# Mutations in a minibinder against phosphoglycerate dehydrogenase

The target is phosphoglycerate dehydrogenase from Bacillota.

Target sequence: MKALIIDRVSPVIAKGLQALGAEVDIKILPSVDELKEMLPEYDLLVMRVDPKIGRDILDAAAKRVKMIAVCAAGTNHIDLEYARELGIRVQNAPGINCNAVAELVISKMIDLSRFTMEANQEVQQEGIWNKYKYTGHELGGHVLGIIGLGKIGSRVAELARAFNMKVAAYDPYVDAAAMKEKGADKAETLEELCAISDYISLHTPLTGETRGMISEKEFAQMKDGAILINCARGGVVDEAAAKAALLSGKLAGFSTDVLVNELAGKGLGDNARLESELFGVRGFTASPHIGGSTHEAYDGIGEHIVGKVAEFFGLN

Starting binder sequence: MSKESFRQFYESEYGDASDEEIEPQYESTLELIEEAIAKGDEEMLLELLSFADDPESKARMFLARR

Predicted complex (target, then binder):
Amino acid sequence: MKALIIDRVSPVIAKGLQALGAEVDIKILPSVDELKEMLPEYDLLVMRVDPKIGRDILDAAAKRVKMIAVCAAGTNHIDLEYARELGIRVQNAPGINCNAVAELVISKMIDLSRFTMEANQEVQQEGIWNKYKYTGHELGGHVLGIIGLGKIGSRVAELARAFNMKVAAYDPYVDAAAMKEKGADKAETLEELCAISDYISLHTPLTGETRGMISEKEFAQMKDGAILINCARGGVVDEAAAKAALLSGKLAGFSTDVLVNELAGKGLGDNARLESELFGVRGFTASPHIGGSTHEAYDGIGEHIVGKVAEFFGLN
Amino acid sequence: MSKESFRQFYESEYGDASDEEIEPQYESTLELIEEAIAKGDEEMLLELLSFADDPESKARMFLARR
Repeated sequence: MKALIIDRVSPVIAKGLQALGAEVDIKILPSVDELKEMLPEYDLLVMRVDPKIGRDILDAAAKRVKMIAVCAAGTNHIDLEYARELGIRVQNAPGINCNAVAELVISKMIDLSRFTMEANQEVQQEGIWNKYKYTGHELGGHVLGIIGLGKIGSRVAELARAFNMKVAAYDPYVDAAAMKEKGADKAETLEELCAISDYISLHTPLTGETRGMISEKEFAQMKDGAILINCARGGVVDEAAAKAALLSGKLAGFSTDVLVNELAGKGLGDNARLESELFGVRGFTASPHIGGSTHEAYDGIGEHIVGKVAEFFGLN
Repeated sequence: MSKESFRQFYESEYGDASDEEIEPQYESTLELIEEAIAKGDEEMLLELLSFADDPESKARMFLARR
């Protein structure tokens, strides 16, 4: 079996495939023309989210490629219907990064509650050593409201309870008994969740039900000084409403790993730029969609992919 | 536009989901896509088609038919 790796993936993949007896070639981010020329010589393509895999690349792959292994959860950059028509298996890695995302959620809650980023900036820029300015809150004894109790939301609940938080969840598709098993008390409505929560964390896909789901109405239902965390998807939070809530003092903080216009800003590599009306607003912090960006998550994805490849090709 | 592609997208982000969960999520998303097409709202249409393969081409195709 001959494999082509075209992106920066965990070294677990090359090592695991070679241990299975595969010949592994690595060509990082080839041009589309280079990729089309190479693909007829391989049984397996290993990639992440680039490039877009359309009909032309799939036609070249179909001469020999039997599987495209995607070292990510998402596959919308691949024409899945056409791949299926050509008999090419597309194998992704869903849910492997849930602990990495959940840890980032906890860190954002702590950073906002303890002013760690603001305090660090003041020390680094000014040398000011003010022991009295940054009195914050412990997480323990406070209520975390989780919206969406899937794999990531459940892991967040588990971690939050280890910090002695009370956990409530709103998920219309999870009953109270199932929520209790996951360490959360069911809120029957979004309004109820907003009213009882000191911290709110979002863990829903972007859908017709969840687009703009947190807007002016929902902010008005929150406790004064609530903290909002979005490590799910841009578009779930109405960002103009979030800015207004921060400026009014309704929100004490909003930290996000995602933004609504994120897709418009991608594609410039290390120089990618994004604009947001939230930048510079006090109480707002952001990270650049790094929720799944850990060595442990990448290694776990790699192990998952190697296991699926071994199964598909019948290797030991 | 297929429900199976939507389920794959949804489960990749949320985790295993029953038909009782997928159906209303898919239906609400299709309704909003239809609204975006009617209004010629390309940004919303691209956002909502994120579950489909090749969402940019599909958004252009839908808007060109108007």

All structures and outcomes here are computed, so every statement about binding is a prediction rather than a measurement.

Round 1. E21I/D53R is predicted to destabilize the complex greatly, and the starting design is kept. The binder's Glu21, in helix 2, lies against the target's Tyr173 and near its Asp171, while the binder's loop residue Asp53 touches the target's Asp79. The mutations would relieve both pairings of negative charges, yet the variant has no reliable modelled position on the target, so contacts do not explain the loss.

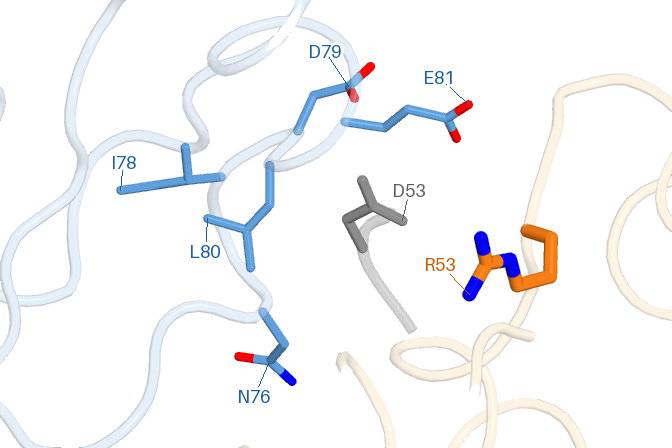
D53R near the target's Asn76 and Asp79, with the variant laid onto the earlier design's pose (old side chain gray, new one orange, target residues blue). The close-ups each come from a single predicted structure, whose polar contacts are dashed; the text goes by what most predictions agree on, which may be fewer bonds.

Round 2. L32S/E43D gives a large predicted gain and becomes the best design so far. In binder helix 2, Leu32 rests on the target's Gly208 and Arg211, whereas the small, polar Ser32 hydrogen bonds to that arginine. In helix 3, Glu43 has no steady partner, but the shorter Asp43 meets the target's Val260 and Asn261. The salt bridge with Arg211 passes from the binder's Glu47 to its Glu35, and the binder's Met44 and Leu46 reach the target's Gly235 and Leu263, respectively. Helix 3 seems to sit more snugly, though neither mutation can be credited alone.

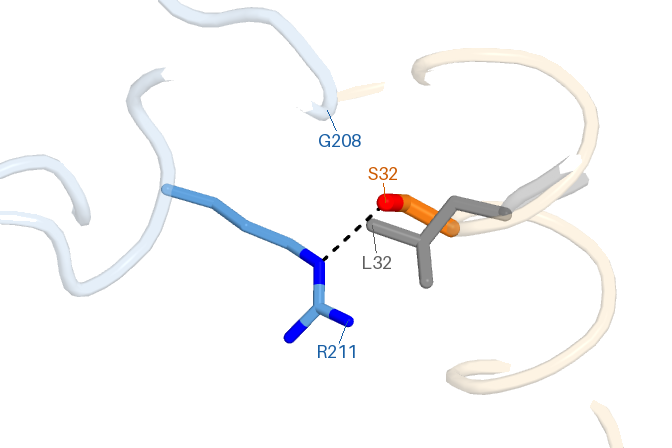
L32S beside the target's Gly208 and Arg211.

Round 3. With E13Y/E47Y the modelled interaction gets much weaker, and the pair is dropped. The binder's Glu13, in helix 1, touches the target's Pro205 and forms a salt bridge with its Arg233. Glu47, in helix 3, lies among the target's Leu206, Gly234, Val260 and Leu263. The variant cannot be placed with confidence, but tyrosine cannot supply the salt bridge, and its ring may be too bulky at position 47.

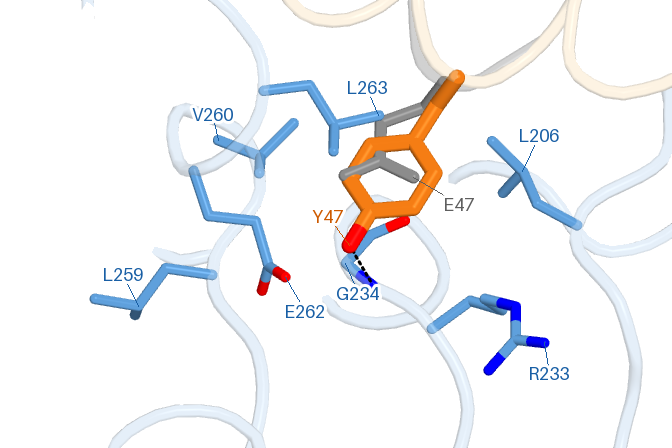
E47Y among the target's Leu206, Arg233, Val260 and Leu263.

Round 4. F9Y/Q25N is predicted to stabilize the complex and is carried forward. In binder helix 1, Tyr9 keeps the phenylalanine's contact with the target's Pro205 and adds a hydrogen bond to the backbone of its Leu206. In helix 2, Gln25 hydrogen bonds to the target's Thr207 and Glu209; the shorter Asn25 bonds to Thr207 and Tyr173 while still touching Glu209. The added hydroxyl, the repositioned amide or both may account for the gain.

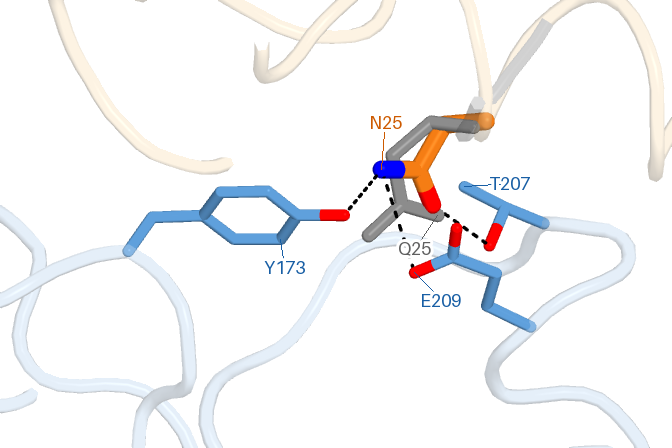
Q25N with the target's Tyr173, Thr207 and Glu209.

Round 5. Y9W/T29F is a far poorer predicted binder than the best design so far and is discarded. Tryptophan lacks the hydroxyl with which the binder's Tyr9 can bond to the target's Leu206 backbone. Phenylalanine likewise removes the hydroxyl of Thr29, a helix 2 residue bonded to the target's Gly208 backbone. No dependable arrangement emerges, so lost hydrogen bonds and crowding are only possible causes.

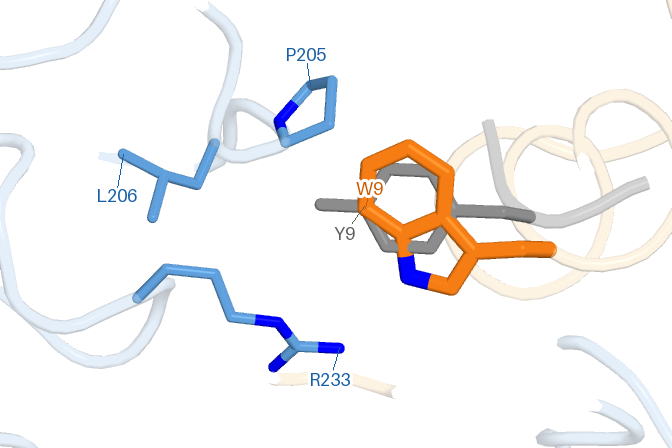
Y9W near the target's Pro205, Leu206 and Arg233.

Round 6. N25Y/E35D brings a large predicted loss and is not retained. In helix 2, the binder's Asn25 bonds to the target's Tyr173 and Thr207, and Glu35 pairs with the target's Arg211. The new contacts are uncertain, but a ring may not fit the amide's space, and aspartate may be too short to reach the arginine.

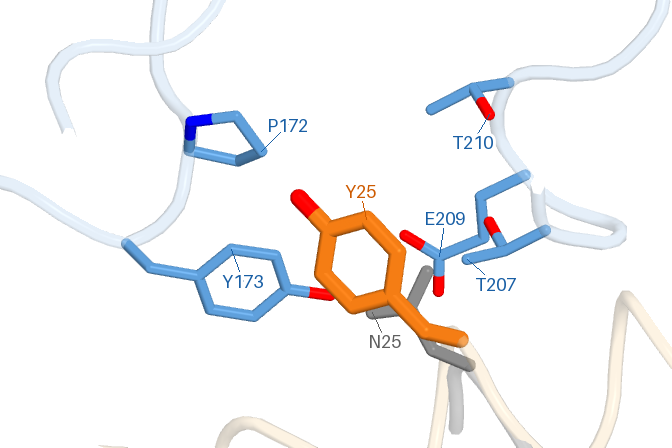
N25Y, laid onto the earlier design's pose, near the target's Tyr173, Thr207 and Glu209.

Round 7. S12Q/D43R weakens the modelled interaction, so the round 4 design stays. Gln12, in binder helix 1, touches the target's Ala73 as serine does. Arg43 keeps the aspartate's contact with the target's Asn261 but not with Val260, and the binder's Glu13 no longer rests against the target's Arg233. The long, positive side chain may suit this target loop less well, although its effect is not isolated.

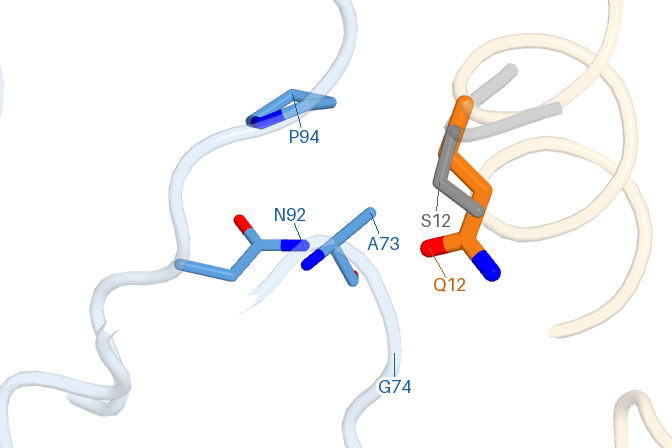
S12Q beside the target's Ala73, Gly74, Asn92 and Pro94.

Round 8. P24R/E47G is a better predicted binder and becomes the best design so far. Pro24, in binder helix 2, only grazes the target's Tyr173 and Glu209, whereas Arg24 forms a salt bridge with Glu209. Gly47 gives up most of the glutamate's packing and its salt bridge with the target's Arg233, but also removes a negative charge near the target's Glu262. The binder's Met44 gains contact with the target's Leu206, and Leu48 with its Thr207, suggesting that glycine lets helix 3 settle closer. The binder's Glu21 also ceases to lie near the target's Asp171. Either mutation could drive the gain.

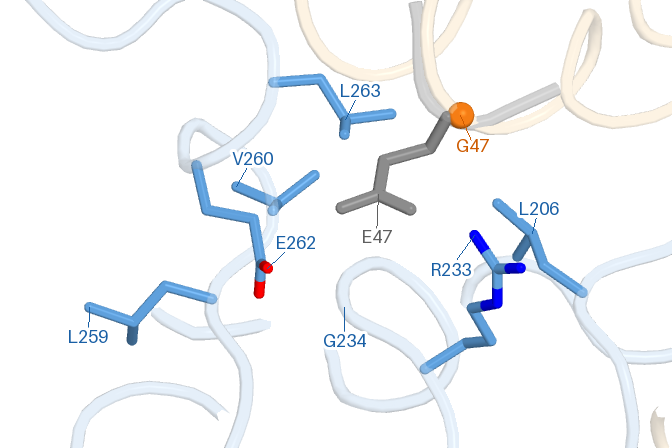
E47G with the target's Leu206, Arg233, Glu262 and Leu263.

Round 9. I37V/S50Q leaves predicted binding essentially unchanged and is not adopted. Binder position 37, in helix 2, has no steady target contact with either side chain. The binder's loop residue Ser50 hydrogen bonds to the target's Arg233 and has a backbone hydrogen bond with its Asn76. Gln50 keeps only the Arg233 bond but leans on the target's Arg233 and Leu263, perhaps an even trade.

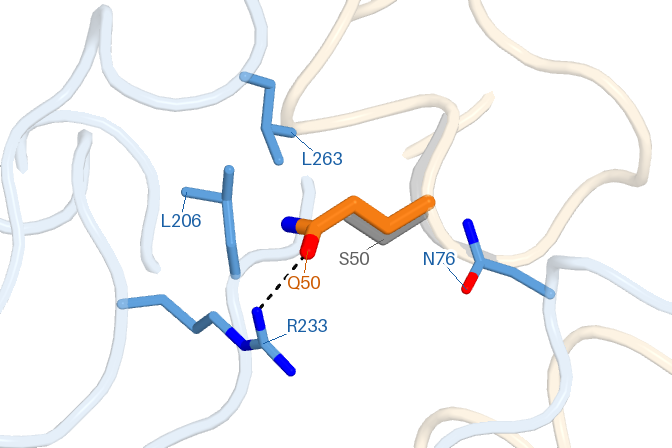
S50Q near the target's Asn76, Arg233 and Leu263.

Round 10. L46M/L48H is predicted to destabilize the complex severely, and both leucines stay. In binder helix 3, Leu46 covers the target's Leu263 and Ala264, and Leu48 sits against its Leu206, Thr207 and Arg211. The variant's placement is unresolved; polar histidine and flexible methionine may replace this hydrophobic packing poorly.

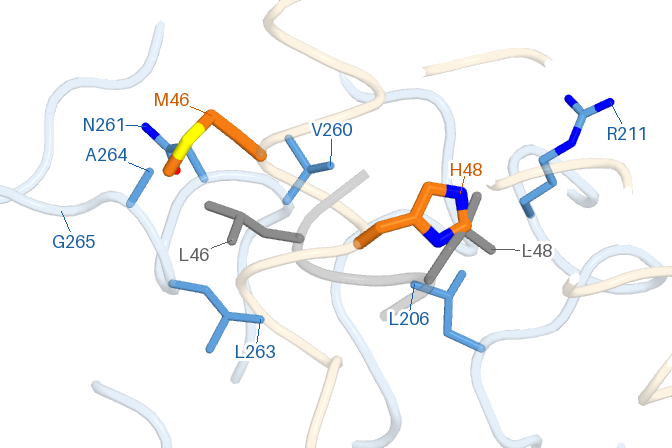
L46M/L48H, laid onto the earlier design's pose, near the target's Leu206, Arg211, Leu263 and Ala264.

Round 11. Y9Q/T29I produces a large predicted loss and is set aside. Glutamine removes the binder ring that lies on the target's Pro205. Isoleucine is branched like threonine but has no hydroxyl to offer the target's Gly208 backbone. The model gives no trustworthy new contacts, but the result agrees with round 5 in suggesting that Tyr9, Thr29 or both are hard to replace.

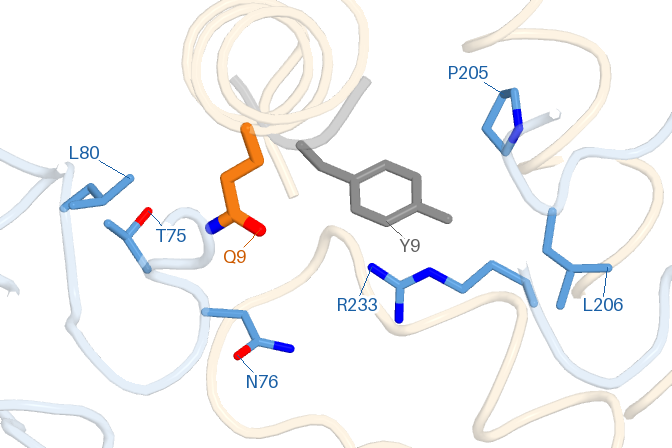
Y9Q with the target's Thr75, Pro205 and Leu206.

Round 12. With N25Q/S50E the modelled interaction becomes far weaker, and neither mutation is kept. The binder's Gln25 retains the asparagine's contacts and adds a hydrogen bond to the target's Glu209. Glu50 touches the target's Leu263 but loses the serine's bonds to Asn76 and Arg233. Although the binder's Phe51 now meets those two residues, its Asp54 and Glu56 lose their salt bridges with the target's Lys52. This suggests a disturbed binder loop, without isolating S50E as the cause.

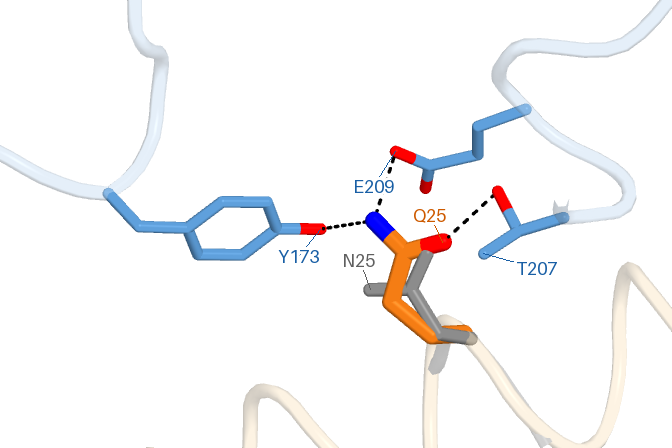
N25Q beside the target's Tyr173, Thr207 and Glu209.

Round 13. L48F/E56Y is a much poorer predicted binder and is rejected. The binder's Phe48 touches the same target residues as leucine, but Tyr56, in helix 4, loses the glutamate's salt bridge with the target's Lys52 and finds no steady partner. Contacts also shift nearby: the binder's Gly47 gains a backbone hydrogen bond with the target's Val260, while Met44 leaves the target's Leu206 and Ser50 loses its bond to Asn76. Both the missing charge and the larger ring may contribute.

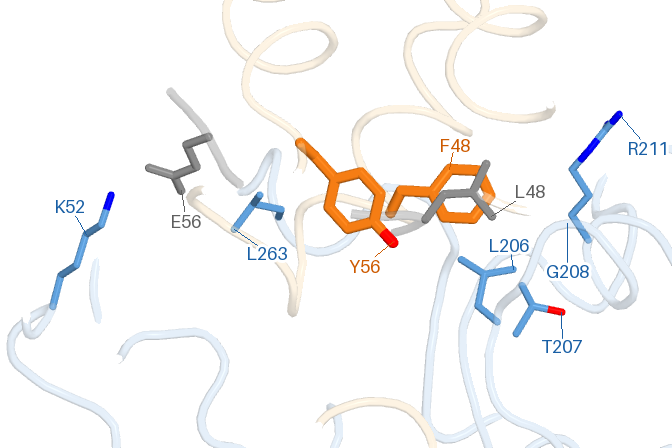
L48F/E56Y with the target's Lys52, Leu206, Thr207 and Arg211.

Round 14. F6Y/E35H causes a large predicted loss, leaving the best design so far unchanged. Phe6, in binder helix 1, rests on the target's Thr207, which Tyr6 only brushes. His35 hardly reaches the target's Arg211 and lacks the negative charge for the glutamate's salt bridge. The binder's Asn25 also loses its packing, and Ser28 its hydrogen bond, at the target's Glu209, suggesting a looser hold on this loop.

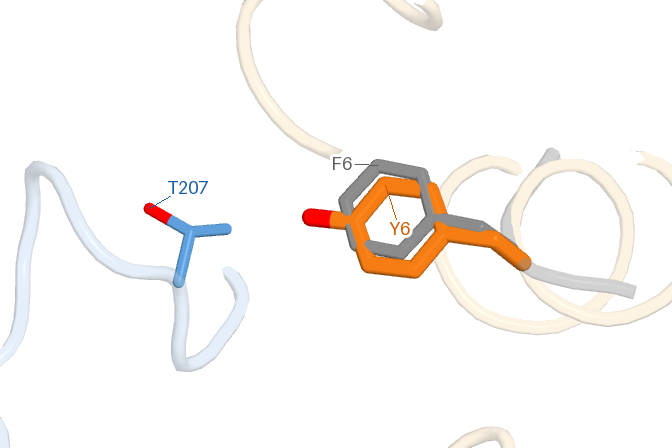
F6Y next to the target's Thr207.

The best design overall comes from round 8. It carries F9Y/P24R/Q25N/L32S/E43D/E47G, has a confidently modelled interface and is a far better predicted binder than the starting design.

Final binder sequence: MSKESFRQYYESEYGDASDEEIERNYESTLESIEEAIAKGDEDMLLGLLSFADDPESKARMFLARR

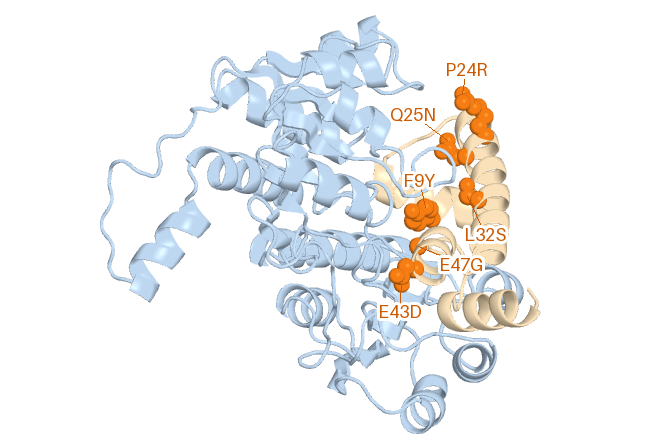
The final complex, with the target pale blue, the binder pale orange and side chains that differ from the start as orange spheres.

The predictions favor a binder that closely fits the target loop from Pro205 to Arg211. The binder's aromatic Phe6, Tyr9, Tyr10 and Tyr14 and hydrophobic Met44 and Leu48 provide packing there. Tyr9 and the small polar Asn25, Ser28, Thr29 and Ser32 supply hydrogen bonds, several to the target's backbone. In helix 3, the favored combination is a short Asp43 and hydrophobic Leu46 against the target's Val260 to Ala264 stretch, with glycine at position 47. Complementary charges complete the modelled interface: binder Glu13 with target Arg233, Arg24 with target Glu209, Glu35 with target Arg211, and Asp54 and Glu56 with target Lys52.

The predictions disfavor variants that remove these salt bridges, put rings at binder positions 25, 29 or 47, or replace Tyr9 or Leu48. Because all mutations come in pairs, the preference at any single position remains an inference.